Student: The target is FlgB, a rod protein of the flagellar basal body, from Clostridia. Its sequence is: MINGLYDNIDLLKKGLDASWLRNKVIANNIANVDTPGFKASSVEFESEFKRALESGMEGSRGGDSLDNVTPKIVRNPGASFREDGNNVDIDHENVELAKNSILYNELVVQVSGEFKRLGSAIKG

The starting antibody Fv, numbered sequentially along each chain, is: VH: EVKLVESGGGLVAPGGSLKLSCAASGFTFEYIFMSWVRQTPEKRLEWVAYIIDEGSPTYYPDTVKGRFTISRDNAKNTLYLQMSSLKSEDTAIYYCIREEPGDSYWGQGTTLTVSS VL: DVLMTQTPLSLPVSLGDQASISCRSSQTLNYSSGFNLFEWYLQKPGQSPKLLIYRVSLLASGVPDRFSGSGSGTDFTLKISRVEAEDLGVYYCFQSTQPPYTFGGGTKLEIK

Here is the predicted structure of the unmutated complex.
């Protein structure tokens, strides 16, 4: 049971790292809303994170699944209706920031819960 | 072990140019938020630039905008800072930084002195 | 740009004292969701700065629990419950909520 607890903590840490990176990327998009020619980027990780959680819950490939959770930075080269070529949609970026912040806070709570369970198991 | 080693500092006349390098090891360079921060002789810390990925635009503070360019080569695990039109106020120790949640890794710094 | 103002500029202490350092930002650093990228760094003599506290109140790896951080909005505080010799140096607050990212001017913690 302790080994499975450490695997969960590692997966949650990877989620926190990816969510932190996404926050920084979204903040960069927002800061460049007035930068001519700027193309927004995003961070994708949820589908790989979900697969790793499902594998870990089944108990069959937790270690390999954890190693495969890697965020990807994706630049959107899409056209813009703006004359300056900037494709930042500030309302969209703010929504994504709020969604990412909710996910991050949930992961922090889950990490705290796992450490409390580990402490109880050690004291036992 | 995460290791960051800056190089390329030196003495440069006003108006001159210099390129700093930061060799990174001990981690996967891709998908890593990297920055340059400088410390003035007065001990003030000033964020200079960050870069998220190769080719990703960054936001520069007005004090260096148009004069400094950050770049990275993920294949060589190297971060760069190209500096031009150097001024006396650019005199500082320049640190290469990798950030992640709960950790921040700084190199030892490389010193730029801009003086006649 | 967000201006970060630290007080005091110098804080002389005796070993074992409590210490409190303040940082005030010129703008609110919380996103509407409460997410805040406010940090504290310590630079010991002859060393590079090292992260102490991230997201206002979370201890960085290896940081002893005599350090604590608090705050919201524009006012942030770092506390040290019992100062030890290894805590001496210059403390900096830092925000990366809104580019350009900015540091406070520093607070020197030194022995009386």
């Amino acid at each position: 049971m302790i080994n499975g607890l450490y695997d969960n903590i590692d997966l949650l840490k990877k989620g926190l790292d990816a969510s932190w990176l996404r926050n920084k990327v979204i903040a960069n998009n927002i800061a460049n809303v007035d930068t001519p020619g700027f193309k927004a980027s995003s961070v994708e990780f949820e589908s790989e994170f979900k697969r790793a959680l499902e594998s870990g819950m089944e108990g069959s490939r937790g270690g390999d699944s954890l190693d495969n959770v890697t965020p990807k930075i994706v630049r959107n080269p899409g056209a813009s209706f703006r004359e300056d070529g900037n494709n930042v949609d500030i309302d969209h970026e703010n929504v994504e920031l709020a969604k990412n912040s909710i996910l991050y806070n949930e992961l922090v709570v889950q990490v705290s819960g796992e450490f409390k369970r580990l402490g109880s198991a050690i004291k036992g | 072990e995460v290791k960051l080693v800056e190089s390329g500092g030196g003495l440069v006349a006003p108006g001159g140019s210099l390129k700093l390098s930061c060799a990174a090891s001990g981690f996967t360079f891709e998908y890593i938020f990297m920055s340059w921060v400088r410390q003035t002789p007065e001990k003030r810390l000033e964020w200079v630039a960050y870069i998220i990925d190769e080719g990703s635009p960054t936001y520069y503070p007005d004090t260096v905008k148009g004069r400094f360019t950050i770049s990275r080569d993920n294949a060589k695990n190297t971060l760069y800072l190209q500096m031009s039109s150097l001024k006396s106020e650019d005199t500082a120790i320049y640190y290469c930084i990798r950030e992640e949640p709960g950790d921040s890794y700084w190199g030892q710094g490389t010193t730029l002195t801009v003086s006649s | 740009d967000v201006l970060m103002t630290q007080t005091p500029l110098s804080l002389p202490v005796s070993l074992g004292d409590q210490a409190s350092i303040s940082c005030r930002s010129s703008q609110t650093l919380n996103y509407s969701s409460g997410f805040n990228l406010f940090e504290w760094y310590l630079q010991k003599p002859g060393q590079s700065p090292k992260l102490l506290i991230y997201r206002v109140s979370l201890l960085a790896s290896g940081v002893p629990d005599r350090f604590s951080g608090s705050g919201s909005g524009t006012d942030f505080t770092l506390k040290i419950s019992r100062v030890e010799a290894e805590d001496l140096g210059v403390y900096y607050c830092f925000q990366s909520t809104q580019p350009p990212y900015t540091f406070g001017g520093g607070t020197k913690l030194e022995i009386k």

Where is the site?

Tutor: It is mostly helical, covering target residues from L16 to N32 and from N94 to N105, with S41 and P71 to I73 at its edge. Every structure here is computed, and every statement about binding is inferred from those models, with nothing measured.

Student: What happens with heavy E100T and light L37F?

Tutor: Predicted binding is improved, and this becomes the baseline. Heavy E100, in CDR-H3, sits near the target's D17, and threonine removes that meeting of negative charges. In CDR-L1, light L37 only grazes the target, whereas phenylalanine packs against its W20, N23 and K24. Less repulsion and fuller packing could both help, but the changes come together, so neither takes the credit alone.

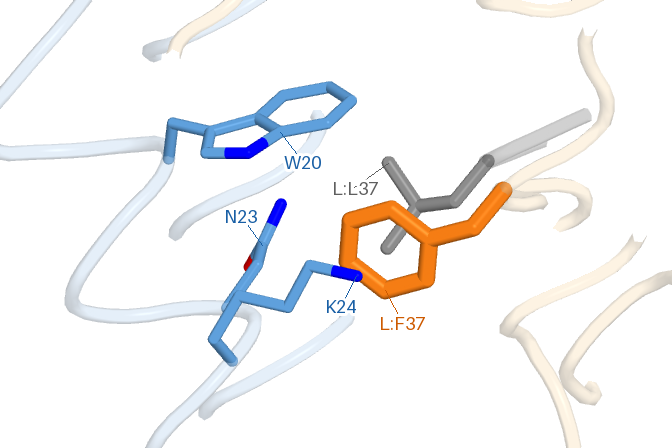
Light L37F is shown by target W20, N23 and K24, with the old side chain gray, the new one orange and target residues blue. Each close-up shows one of several predicted models, with close polar atoms joined by dashes; the description keeps to bonds found in a majority of the models.

Student: What about heavy P57L with light F37L?

Tutor: That comes out behind in the prediction, so the baseline stays. Heavy L57, in CDR-H2, rests on target S41 and I73, more contact than proline makes, but heavy D53 loses I73. Light L37 gives up the ring's packing on target W20, N23 and K24, which plausibly outweighs any gain.

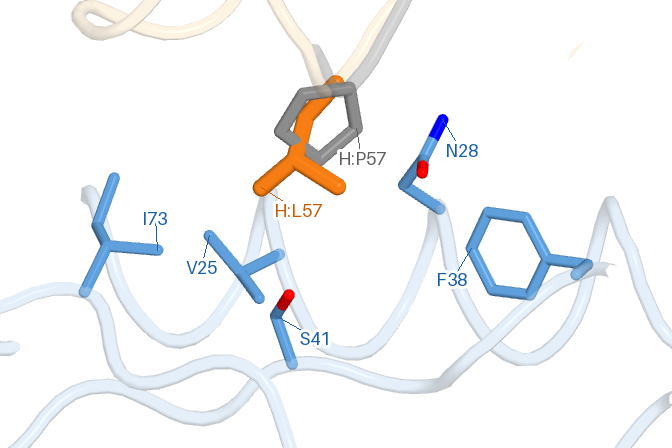
Heavy P57L is shown with target V25, N28, F38, S41 and I73.

Student: And heavy Y31N/F33Y with light S33N?

Tutor: Predicted binding is much weaker. In the baseline, heavy Y31 and F33 of CDR-H1 lie against target T70/P71 and K24 respectively, and light S33 of CDR-L1 against A98. The variant has no reliable modelled placement, so contacts cannot tell us which change is responsible.

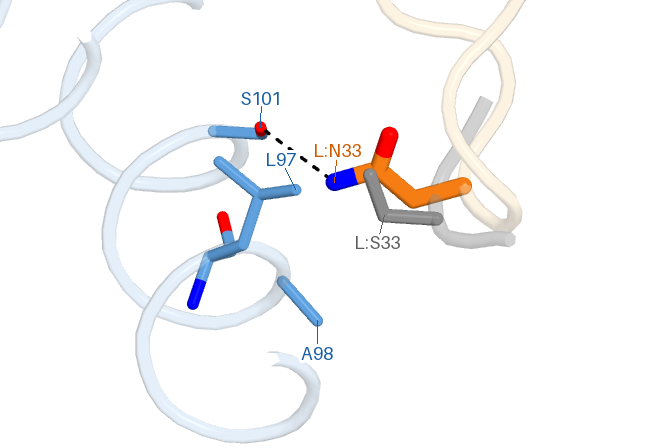
Light S33N is shown with target L97, A98 and S101.

Student: How does heavy F33L with light F35L/S96D fare?

Tutor: The predicted effect is positive, making this the new baseline. Light S96, in CDR-L3, already hydrogen-bonds to target K24; aspartate offers a salt bridge alongside a backbone hydrogen bond. Heavy L33 packs on target W20 as well as K24. Light L35, in CDR-L1, keeps target S101 and Y104 but lets go of N23, and light R55 loses its hydrogen bond to N105. Pairing the lysine's charge is an appealing explanation, though this round does not isolate it.

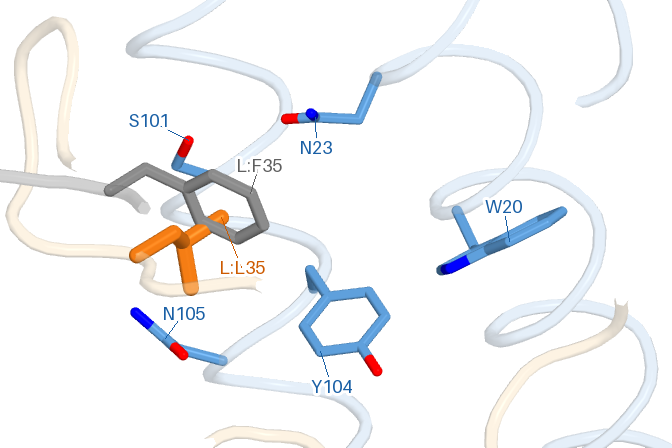
Light F35L is shown with target W20, N23, S101, Y104 and N105.

Student: What does heavy L33I/Y50I/Y59G do?

Tutor: It is computed to be strongly unfavorable. The changes replace the leucine on target W20 and K24 and both CDR-H2 tyrosines: Y50, which packs on and hydrogen-bonds to target N28, and Y59, which covers A31. Isoleucine cannot make that side-chain bond, and glycine has no side chain to pack. Those are plausible costs, but the new complex is too uncertain to read.

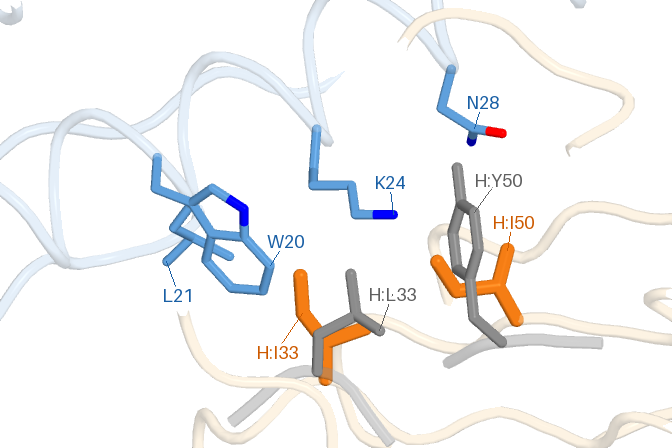
Heavy L33I/Y50I is shown with target W20, L21, K24 and N28.

Student: Suppose we take heavy T100R/P101M and light D96E?

Tutor: Predicted binding is reduced. Heavy R100 forms a salt bridge with target D17, and light E96 preserves the one with K24. However, heavy M101 retains only W20 of the proline's target partners, D17 and W20, and light Y31 loses target A27. Proline may also help hold CDR-H3 in shape. An added salt bridge does not guarantee a better design.

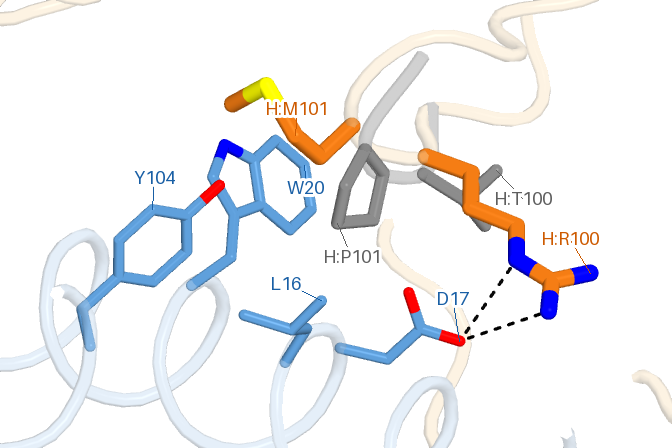
Heavy T100R/P101M is shown with target L16, D17, W20 and Y104.

Student: What of heavy I32S with light Y31I?

Tutor: The design falls far behind in the prediction. Light Y31, in CDR-L1, spreads over target A27, I30 and L97, while isoleucine just brushes L97. Heavy position 32, in CDR-H1, has no lasting target contact either way, though its neighbor Y31 loses target I73. Either change could contribute.

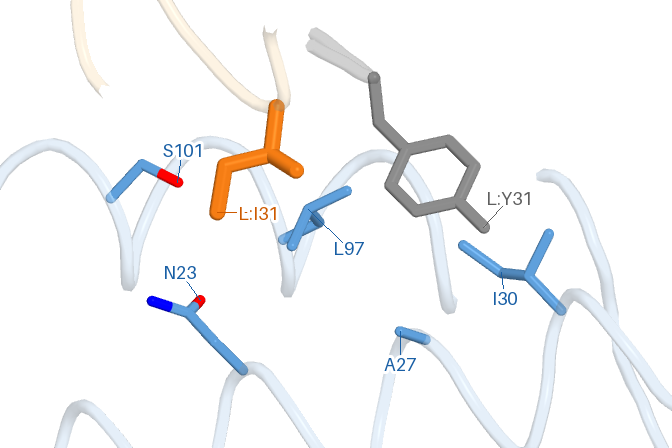
Light Y31I is shown with target N23, A27, I30, L97 and S101.

Student: And light Y31I/S32G?

Tutor: Predicted binding is essentially unchanged, and we keep the baseline. Light I31 packs on target L97 but loses A27 and I30, and neither serine nor glycine at 32 does more than skim the target. So the tyrosine is replaceable here, which turns suspicion toward heavy I32S in the previous round, unless the glycine compensates.

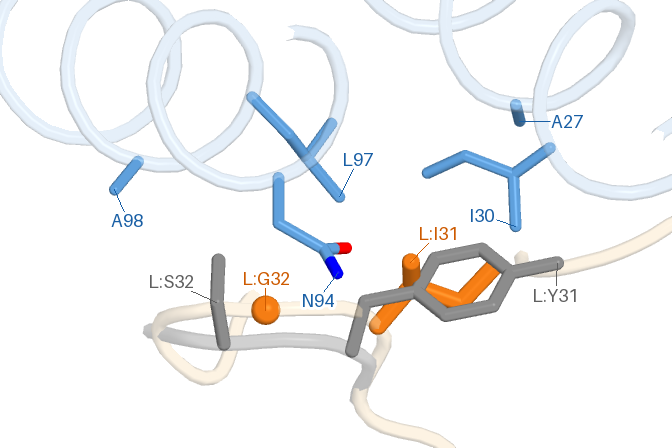
Light Y31I/S32G is shown with target A27, I30, N94, L97 and A98.

Student: How about heavy Y50P with light Y31R/T97Y?

Tutor: The predicted effect is strongly negative. Heavy P50 loses the tyrosine's packing and hydrogen bond at target N28, and proline could also distort the local backbone. Light R31 keeps only target L97, while light Y97, in CDR-L3, hardly reaches A27, just like threonine. Light D96 also loses its backbone bond to target K24, so the disruption seems to spread.

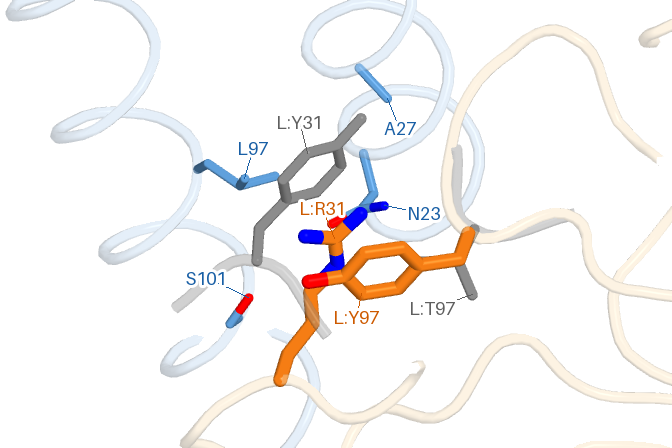
Light Y31R/T97Y is shown with target N23, A27, L97 and S101, the old binder laid onto the new pose.

Student: What comes of heavy Y31R/D53Y with light F37I?

Tutor: Predicted binding is greatly reduced. Heavy Y53, in CDR-H2, keeps target I73 and adds a hydrogen bond to S41. But heavy R31 no longer holds I73, light I37 loses target W20 and N23, and the antibody shifts position. As with leucine at light 37, a smaller aliphatic side chain seems unable to fill the ring's place.

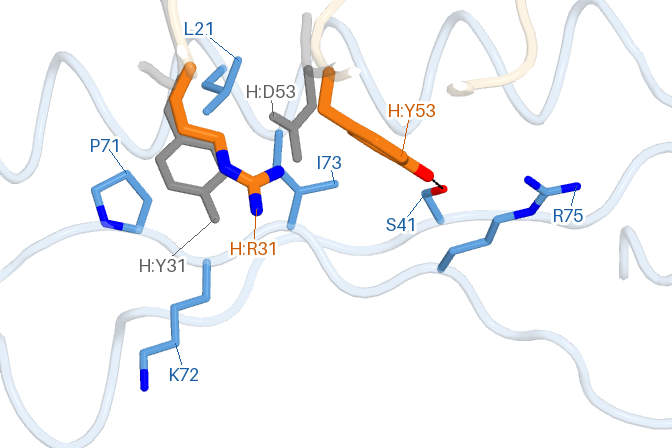
Heavy Y31R/D53Y is shown with target L21, S41, P71, K72, I73 and R75.

Student: What is the result of heavy S56A/G102F?

Tutor: It comes out about level in the prediction and is not carried forward. Position 56, in CDR-H2, stays clear of the target. F102, in CDR-H3, reaches target L16, which glycine does not, yet this extra hydrophobic contact brings no evident gain.

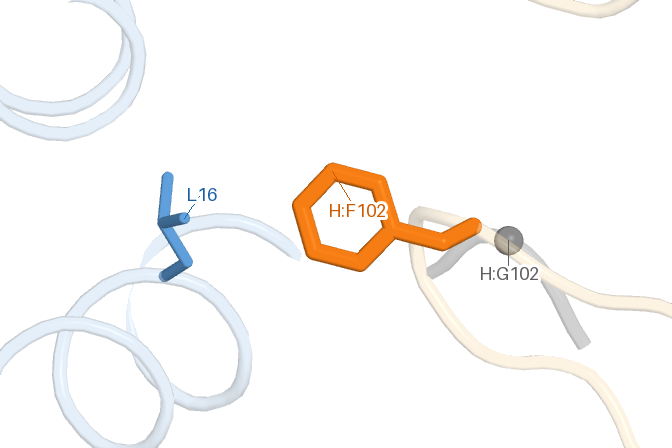
Heavy G102F is shown with target L16.

Student: And heavy L33F/T100K?

Tutor: This pair is computed to be unfavorable. Phenylalanine packs on target W20 and K24 just as leucine does, and lysine passes near D17 and W20 without forming a salt bridge. The contacts do not explain the decline.

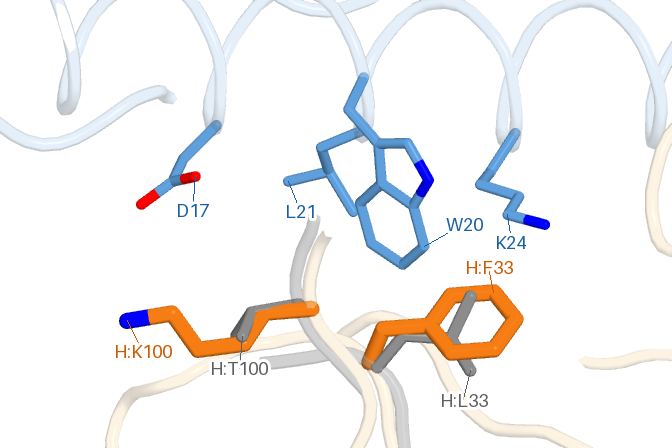
Heavy L33F/T100K is shown with target D17, W20, L21 and K24.

Student: Where does heavy Y31N with light S32G land?

Tutor: The predicted effect is neutral, so the baseline stands. Heavy N31 trades packing on target I73 for a hydrogen bond to the backbone of P71, and light G32 gives up only glancing contacts with target N94 and L97. This suggests that heavy Y31N alone does not account for the large drop in the third round, although the baseline now differs.

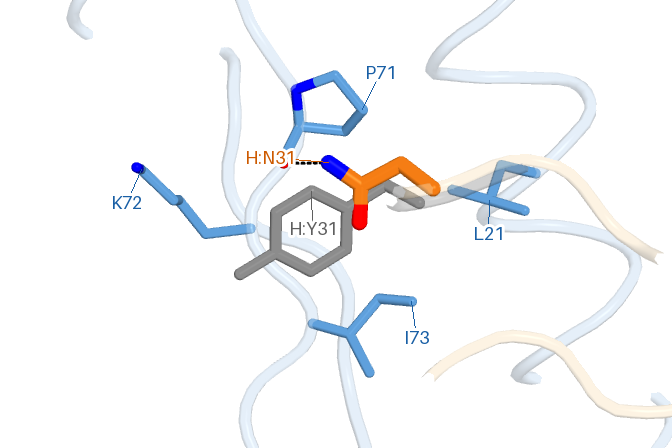
Heavy Y31N is shown with target L21, P71, K72 and I73.

Student: What about light Y31I/S33G?

Tutor: Predicted binding stays about the same, and the baseline remains. Light I31 again keeps only target L97. Light G33 makes a backbone hydrogen bond to target S101, which serine merely grazes, and light S32 settles against target N94. These gains may offset the lost packing, or all may matter little.

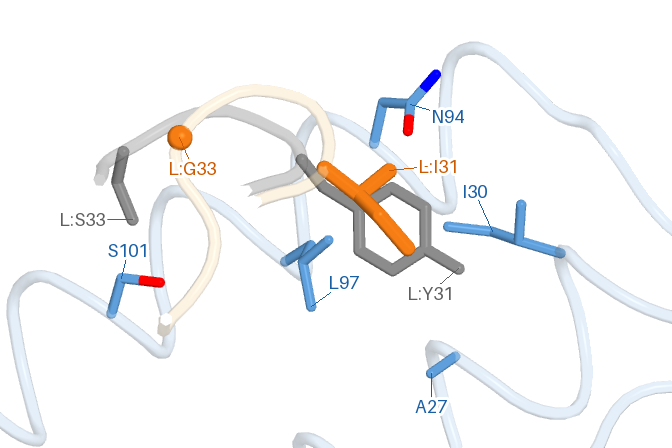
Light Y31I/S33G is shown with target A27, I30, N94, L97 and S101.

Student: And heavy I32S with light S33G?

Tutor: Predicted binding is weaker. Light G33 again bonds to target S101, and heavy 32 still has no stable target contact. Both designs with heavy I32S lose ground, while each accompanying change is tolerated elsewhere. I infer that the isoleucine supports CDR-H1 from within, though the target contacts cannot show that.

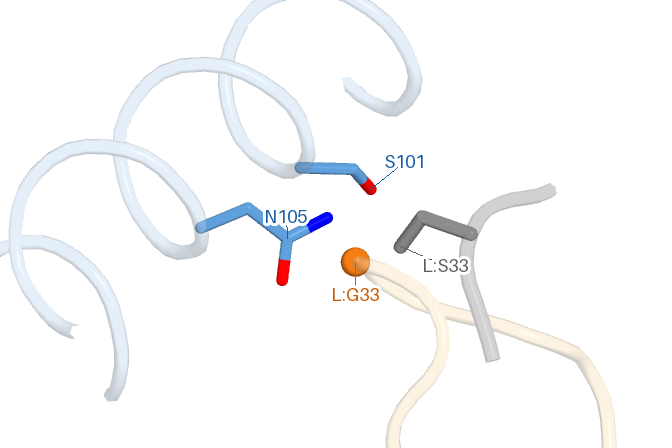
Light S33G is shown with target S101 and N105, the old binder laid onto the new pose.

Student: How does heavy Y50Q/Y59I/T100M do?

Tutor: It comes out behind in the prediction. Q50, although polar, does not reproduce the tyrosine's hold on target N28, and I59 only skims A31. M100 adds little, while heavy P101 loses target D17. Every design replacing heavy Y50 fares worse, suggesting its ring and hydroxyl matter, but it never changes alone.

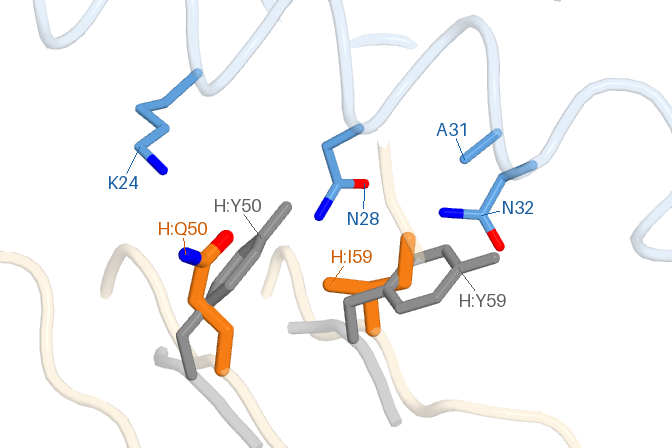
Heavy Y50Q/Y59I is shown with target K24, N28, A31 and N32.

Student: Which design is best overall?

Tutor: The fourth round's, carrying heavy F33L/E100T and light F35L/L37F/S96D. Its predicted binding is much stronger than the start's, with moderate confidence in the modelled interface. Its sequence is: VH: EVKLVESGGGLVAPGGSLKLSCAASGFTFEYILMSWVRQTPEKRLEWVAYIIDEGSPTYYPDTVKGRFTISRDNAKNTLYLQMSSLKSEDTAIYYCIRETPGDSYWGQGTTLTVSS VL: DVLMTQTPLSLPVSLGDQASISCRSSQTLNYSSGLNFFEWYLQKPGQSPKLLIYRVSLLASGVPDRFSGSGSGTDFTLKISRVEAEDLGVYYCFQDTQPPYTFGGGTKLEIK

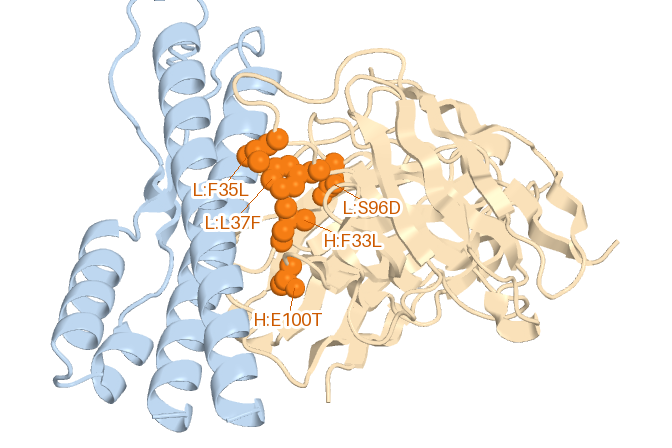
The final complex is shown with the target pale blue, the binder pale orange and the side chains that differ from the start as orange spheres.

Student: So what does this target want from a binder?

Tutor: The predictions favor hydrophobic packing around target W20, from heavy L33, heavy P101 and an aromatic light F37, with an acidic light D96 paired to target K24. They favor heavy Y50 packing on and hydrogen-bonding to target N28, heavy Y59 over A31, and light L35 against S101 and Y104. Near target D17, the preferred design has a small, neutral threonine at heavy 100. Most of these preferences come from combined changes, so their individual weights are uncertain.

Heavy 31 and light 31 to 33 appear to accept some substitutions. The predictions argue against a negative charge beside target D17, shrinking light F37, removing the CDR-H2 tyrosines, or making heavy I32 small and polar. Nor do they reward extra contacts at the rim for their own sake.